# Mutating an antibody against an AraC/XylS-type helix-turn-helix protein

We started with an antibody Fv that lay across a helical, arginine-rich surface and an adjoining loop. Its target was an HTH araC/xylS-type domain-containing protein from Pseudofrankia, possibly just one domain of it.

Target: MRYLLSLRMQRARTLLRDQQTTVAATAAQVGYQSDVAFTAAFRRETGSTPGTYRRAAAPSRGGGGRSLAT

Starting design: VH: EVKLVESGGGLGQPGGSLRLSCATSGFTFSDYDMNWARQPPGKALEWLGFIEAKKDGGTTEYSASVKGRFTISRDNSQGILYLQMNTLRAEDSATYYCARGDAGGTDYWGQGTSVTVSS VL: DVLMTQTPLSLPVSLGDQASISCRFSQSLVLDPGITAVEWYLQKSGQSPKLLIYKVSNRASGVPDRFSGSGSGTDFTLKISRVEAEDLGVYYCFQASLSPRTFGGGTKLEIK

Backbone model:
């Protein structure tokens, strides 16, 4: 039980780091029938939502539209 | 140019409700997480919650201080973020900010709207 | 919820001094190697917060290189190598690694 959960969550993290897969598609690929169930399991295992993890794993932006002015 | 403008603040009553809006322009609203934060006069910033972009799960999350009382929603077609504030308390008196977020943090914030809940 | 402590609450300096602000957490913010969402913001009087640092050490666009972020695990630091008058205000650390997201209590950088 916990071993299978750990493997699913490890695979989910790999898919989310790739940036090519939505959270919904990741949930389906790792064997969850519901996004809600996947999100709850991911948050319990990692401490963050899948979306938070995905964004934190995204490459840093090189310059951009952000500014300290105003 | 990215813009976020909060509105709907004002005087509220304990136990009452207010609805804040955050009108946005200059970016593809549906691609961003949207956050609410507040700051009571002379006090620290407090993150209240967010609503994720759909690609990131569309999840809402809330701080413990407002969970069950406040609701965050978004209208992606109009680019408007909402905060429904129910069961108001005096400690909800603050300036309320909206902010967009992505991998680079919360890089654009509105100017804030003031909420006062009389004791 | 993760517990966080930002120190000091007030940091009096002279212009040109180095300043250092600390943020500590009750549990690690490292989700995986290279995946940590710690941010630093400056709020000047009467203004909205402005992003300075994201993902621990990346400067936001337009942020001078005298600002640097560092840390790992449970301890994170913002350093200002030479404080200028425009740097005065309240600094906040922010974590977006764990749910729910949280701000630190703030550090007021002010002239001695």
């Amino acid at each position: 039980m916990r071993y299978l959960l750990s493997l699913r969550m490890q695979r989910a993290r790999t898919l989310l780091r790739d940036q090519q897969t939505t959270v919904a598609a990741t949930a389906a690929q790792v064997g969850y029938q519901s996004d809600v169930a996947f999100t709850a399991a991911f948050r319990r295992e990692t401490g963050s939502t899948p979306g938070t993890y995905r964004r934190a794993a995204a490459p840093s932006r090189g310059g951009g539209g952000r500014s300290l002015a105003t | 140019e990215v813009k976020l403008v909060e509105s709907g603040g004002g005087l509220g009553q304990p136990g009452g409700s207010l609805r804040l809006s955050c009108a946005t322009s200059g970016f593809t609203f549906s691609d961003y997480d949207m956050n609410w934060a507040r700051q009571p006069p002379g006090k620290a910033l407090e993150w209240l919650g967010f609503i994720e972009a759909k690609k990131d799960g569309g999840t809402t999350e809330y701080s413990a201080s407002v969970k069950g009382r406040f609701t965050i929603s978004r209208d992606n077609s109009q680019g408007i973020l909402y905060l429904q504030m129910n069961t108001l308390r005096a400690e909800d008196s603050a300036t309320y900010y909206c902010a967009r977020g992505d991998a680079g943090g919360t890089d654009y914030w509105g100017q804030g709207t003031s909420v006062t809940v009389s004791s | 919820d993760v517990l966080m402590t930002q120190t000091p609450l007030s940091l009096p300096v002279s212009l040109g001094d180095q300043a250092s602000i600390s943020c500590r957490f009750s549990q690690s913010l490292v989700l995986d190697p290279g995946i940590t969402a710690v941010e630093w913001y400056l709020q000047k009087s009467g203004q909205s917060p402005k992003l300075l640092i994201y993902k621990v050490s990346n400067r936001a666009s337009g942020v001078p290189d005298r600002f640097s972020g560092s840390g790992s695990g449970t301890d994170f630091t913002l350093k200002i190598s030479r404080v200028e008058a425009e740097d005065l205000g309240v600094y906040y650390c922010f974590q977006a690694s764990l749910s729910p997201r949280t701000f630190g209590g703030g550090t007021k950088l002010e002239i001695k």

All structures and binding effects here came from computation, and none was tested experimentally. Numbering runs sequentially along each chain. HC and LC mark the antibody's heavy and light chains, and unmarked residues belong to the target.

The heavy chain faced R43, R54, R55 and R61 with acidic side chains. The light chain's first binding loop, CDR-L1, settled around Y53, while CDR-L3 lay beside G47. Each candidate was compared with the reference, the best design so far.

## LC D32N

We began with LC D32, which formed salt bridges with R13 and R17 and both packed against and hydrogen-bonded to Y53. The asparagine variant was predicted to be a weaker binder than the reference. The pose shifted, leaving LC N32 against R13, with a backbone hydrogen bond to Y53. Both salt bridges were gone, as was one between HC E61 and R43, suggesting that charge mattered here.

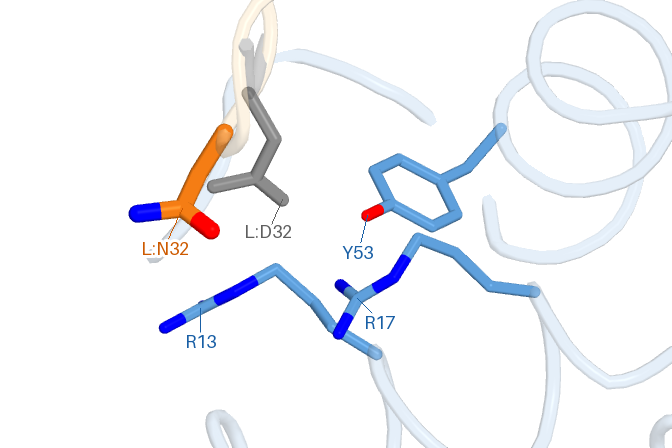
LC D32N near R13, R17 and Y53, with the old side chain gray, the new one orange and target residues blue. In every panel, a dashed line is a polar contact in that particular model; some don't hold up in repeat predictions, and the text doesn't count them.

## HC G104A + LC D32G + LC S99W

Here the same aspartate changed along with HC G104, which had no steady contact, and LC S99, whose backbone hydrogen-bonded to that of G47. In silico, affinity fell sharply. No reliable pose emerged. Losing the salt bridges may have contributed, but the three mutations could not be separated.

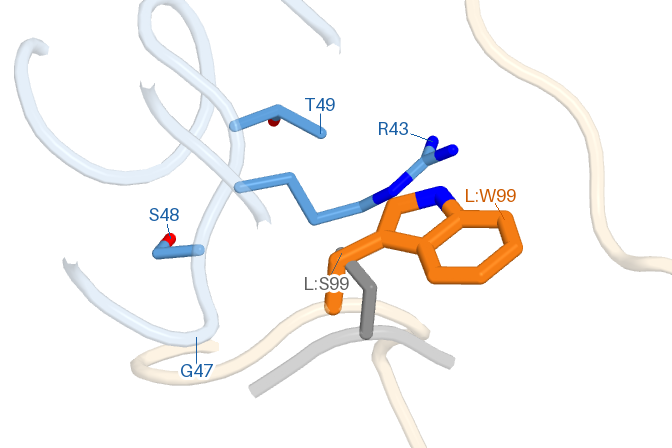
LC S99W beside R43, G47, S48 and T49.

## HC F50G + LC D32T + LC L98H

HC F50 grazed T52 and R55, LC D32 bridged its two arginines, and LC L98 rested on G47. The modelled interface was much less stable after these mutations. The antibody's placement became uncertain. Threonine also lacks aspartate's charge, though either accompanying change could have hurt.

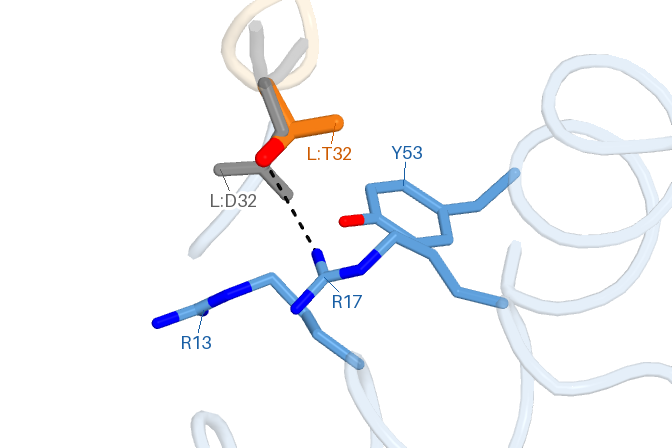
LC D32T beside R13, R17 and Y53.

## HC F50W + LC S61R + LC A96L

These positions made only glancing contacts: HC F50 with T52 and R55, LC S61 with G64, and LC A96 with T52. The mutations left the predicted hold about as it was, and we kept the reference. The tryptophan and leucine still only brushed the target, and the arginine found no steady partner. Hydrogen bonds gained by LC K55 and LC S97 brought no clear net benefit.

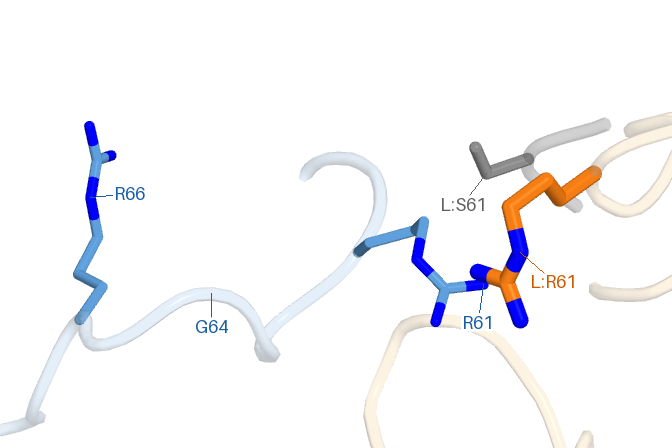
LC S61R near target R61, G64 and R66.

## HC G57D + HC D107P + LC I35Y

HC G57 skimmed V23, HC D107 had no lasting contact, and LC I35 nestled among R17, Y53, A56 and A57. This candidate was computed to be a far weaker binder. It had no dependable pose. Tyrosine might have crowded the isoleucine's niche, or proline might have distorted CDR-H3.

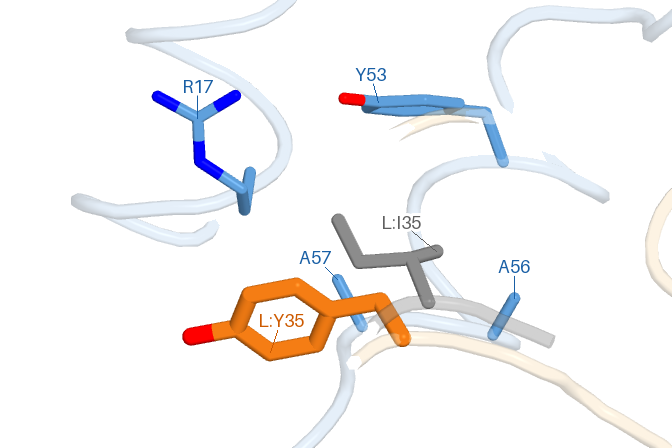
LC I35Y among R17, Y53, A56 and A57.

## LC L31F

Next came LC L31, which packed against S48 and Y53. Phenylalanine lowered the expected affinity greatly. The ring lay against R13 and T46 instead, suggesting that it did not fit the leucine's place. Being hydrophobic was apparently not enough.

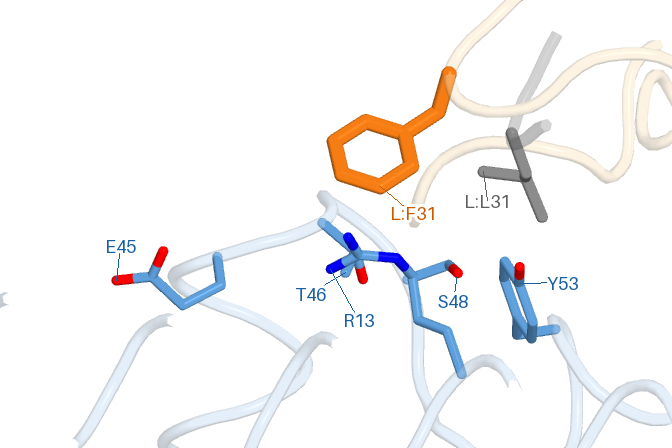
LC L31F near R13, T46, S48 and Y53.

## HC G57H + LC L31V + LC S99G

This candidate changed that leucine, the HC glycine beside V23 and the LC serine bonded to G47. The resulting interface was predicted to be far less stable. No trustworthy pose was found. The shorter valine may have packed poorly, but its effect was not isolated.

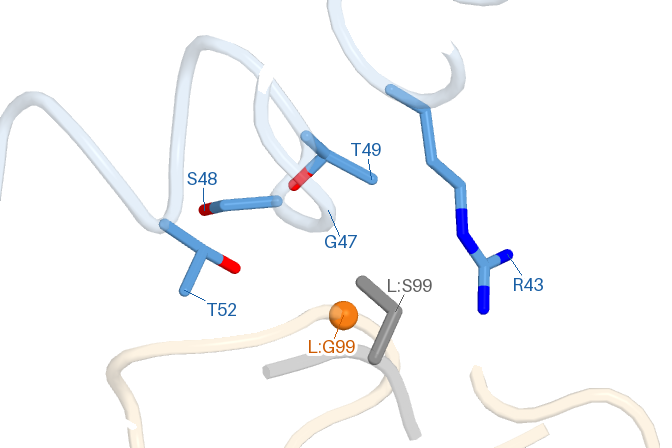
LC S99G near R43, G47, S48 and T49.

## HC D107Y

HC D107, in CDR-H3, had no steady contact with the target. Tyrosine there left the modelled hold looser. The ring just reached G64 and L68, while the pose shifted and LC Y54 stopped packing on S60. The aspartate may have supported the loop's shape indirectly.

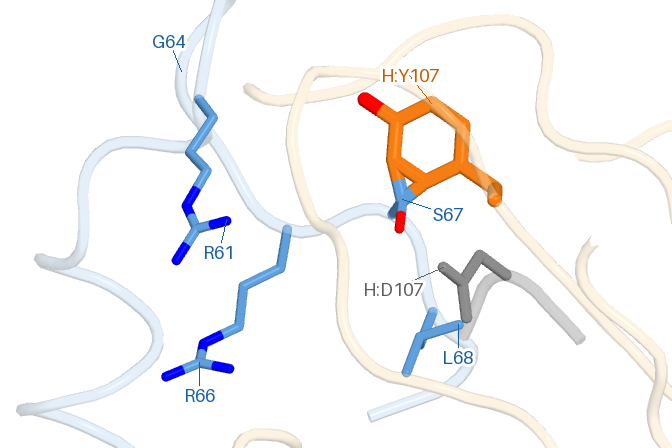
HC D107Y near R61, G64 and L68.

## HC G105I + HC Y108A + LC S99G

Neither HC G105 nor HC Y108 touched the target consistently, whereas LC S99 had its backbone bond to G47. The variant was predicted to bind more weakly. The heavy-chain replacements stayed out of contact, and LC G99 only grazed G47. Glycine's flexibility may have cost that bond, though changes within CDR-H3 could also have mattered.

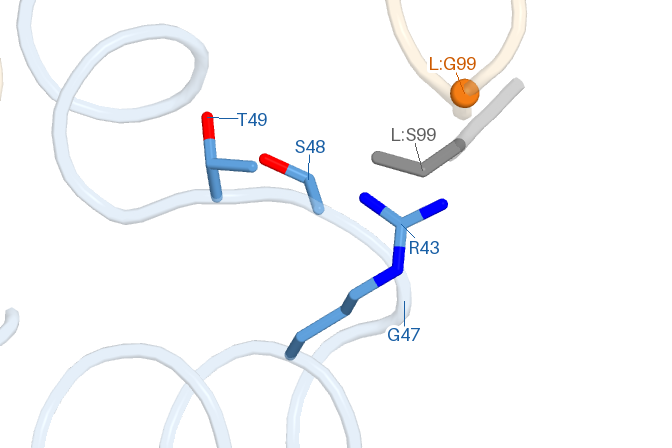
LC S99G beside R43, G47, S48 and T49.

## LC L31P

We returned to the leucine lying on S48 and Y53. In silico, proline cut affinity severely. The complex had no convincing pose. Proline shortens the side chain's reach and constrains the backbone, either of which could have upset CDR-L1.

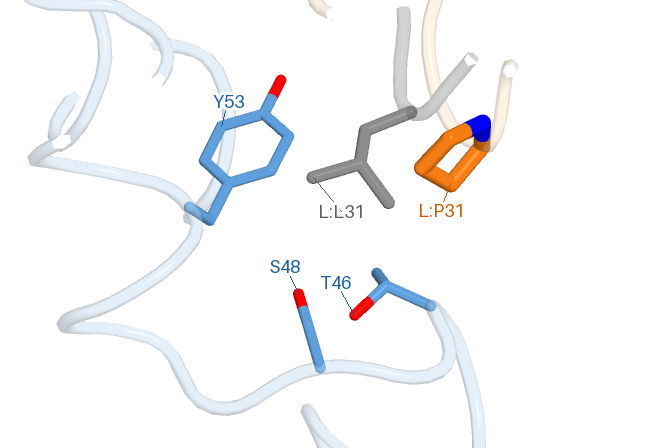
LC L31P near T46, S48 and Y53.

## HC D107Q + LC L31I + LC S61G

The same leucine now changed together with the noncontacting HC D107 and with LC S61, which brushed G64. The computed interface became less stable. LC I31 kept Y53 but traded S48 for T46, and the other replacements had no steady partners. As the pose shifted, the heavy chain gained some contacts but lost bonds to V23 and R43. Even leucine's isomer may have fitted differently, although it did not change alone.

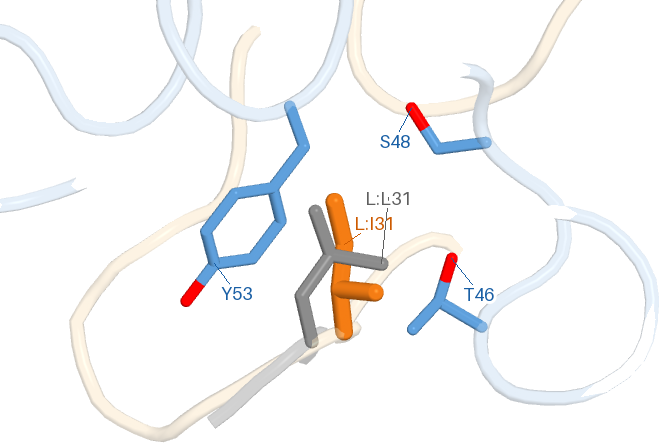
LC L31I near T46, S48 and Y53.

## HC E52W + HC K55Y + HC D102L

HC E52 bonded to T49 and paired with R55, HC K55 made a backbone bond with V23 near the like-charged R54, and HC D102 paired with R61. These mutations left the predicted hold much looser. The pose could not be placed reliably. Trading two acids for hydrophobic residues probably suited this basic surface poorly.

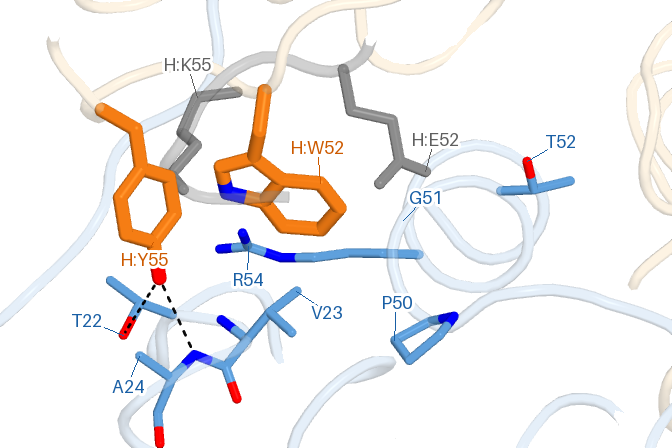
HC E52W + HC K55Y near V23, T52 and R54.

## LC Y54D

LC Y54, a framework residue, packed on S60 and hydrogen-bonded to the backbone of R61. The aspartate variant was predicted to be a stronger binder, and it became the reference. LC D54 hydrogen-bonded to S60. Elsewhere, the heavy chain gained packing on R54 and R55, while links to R43, G47 and T49 were lost. A small acid plausibly suited this polar, arginine-bearing loop, though it formed no salt bridge.

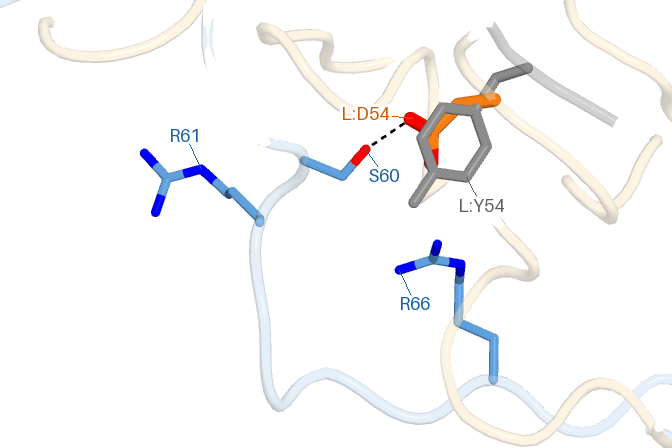
LC Y54D near S60, R61 and R66.

## HC D33T + HC G104W + LC D54G

In the new reference, HC D33 packed against and formed a salt bridge with R55, HC G104 grazed R61, and LC D54 bonded to S60. Changing all three lowered the computed affinity. In a shifted pose, HC T33 kept only the packing, HC W104 lay on S60, and LC G54 had no steady contact. The added bulk apparently did not make up for the lost polar bonds.

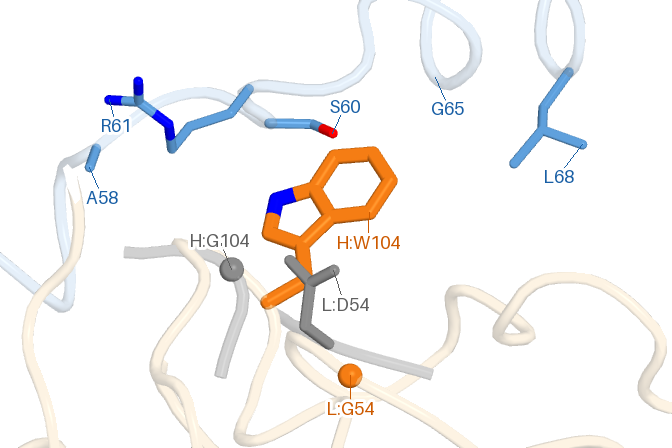
HC G104W + LC D54G near A58, S60 and R61.

## HC K55R

HC K55 now packed on T22 and R54, keeping its backbone bond with V23. With arginine, the interface was expected to be less stable. It bonded to the backbone of T21 instead and remained near the positive R54. LC contacts with G47 returned, but heavy-chain packing on target R55 diminished. The larger group perhaps displaced the loop without relieving repulsion.

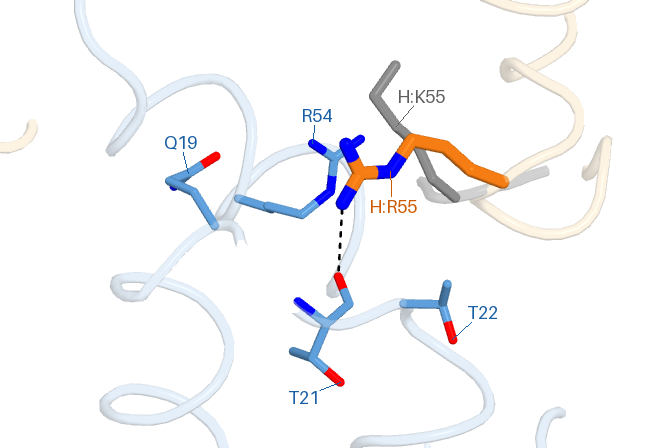
HC K55R near T21, T22 and R54.

## HC G101Q + LC S99V + LC R101F

HC G101 had no steady contact, LC S99 now only brushed R43 and T49, and LC R101 sat near the like-charged R55. Together, the mutations tightened the predicted hold, and this candidate became the reference. HC Q101 packed on R55, partly replacing lost packing there. LC V99 lay against R43 and S48 and regained the G47 backbone bond, while LC F101 packed on T52. HC E52 gained hydrogen bonds to T49 and T52. Less repulsion and better filling were likely reasons, but no single mutation could be credited.

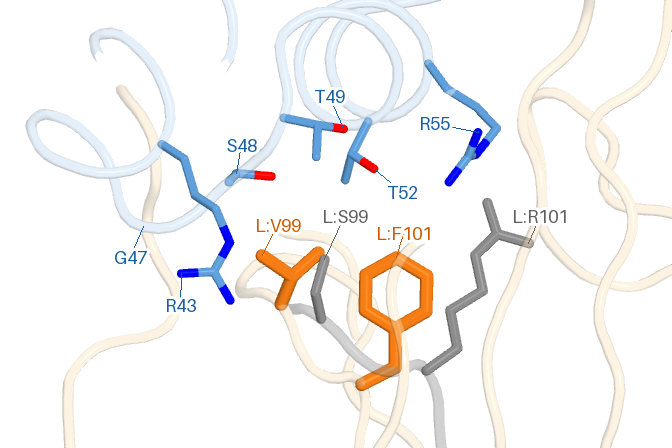
LC S99V + LC R101F near R43, G47, S48, T52 and R55.

## What this target wanted

The best design carried HC G101Q + LC Y54D + LC S99V + LC R101F. It was predicted to bind far more strongly than the start, with a confidently modelled interface.

Final design: VH: EVKLVESGGGLGQPGGSLRLSCATSGFTFSDYDMNWARQPPGKALEWLGFIEAKKDGGTTEYSASVKGRFTISRDNSQGILYLQMNTLRAEDSATYYCARQDAGGTDYWGQGTSVTVSS VL: DVLMTQTPLSLPVSLGDQASISCRFSQSLVLDPGITAVEWYLQKSGQSPKLLIDKVSNRASGVPDRFSGSGSGTDFTLKISRVEAEDLGVYYCFQASLVPFTFGGGTKLEIK

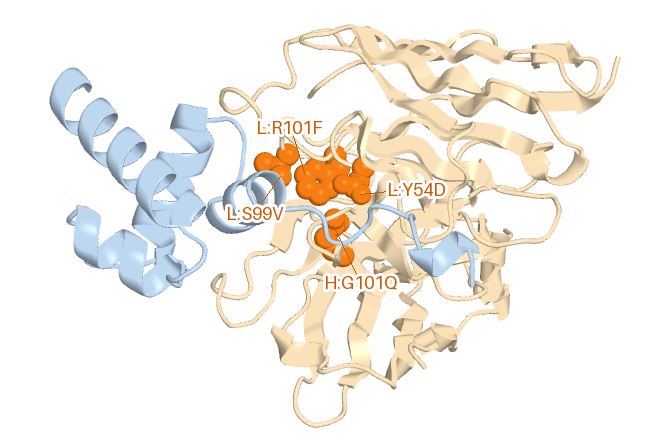
The whole final complex, with the target pale blue, the binder pale orange and the changed side chains as orange spheres.

The predictions favored acids facing the target's arginines, most clearly LC D32 against R13 and R17. The final model also paired HC D33 with R55, HC D56 with R54, HC E61 with R43 and HC D102 with R61. HC E52 hydrogen-bonded to T49 and T52, and aspartate was preferred over tyrosine at LC position 54, beside S60.

Around Y53, the models favored keeping the aliphatic LC L31 and LC I35, although the isoleucine was only ever changed alongside other residues. They also favored uncharged packing from HC Q101, LC V99 and LC F101, taken as a set. They argued against neutralizing LC D32, reshaping LC L31, replacing HC K55 with arginine, or putting tyrosine at HC position 107.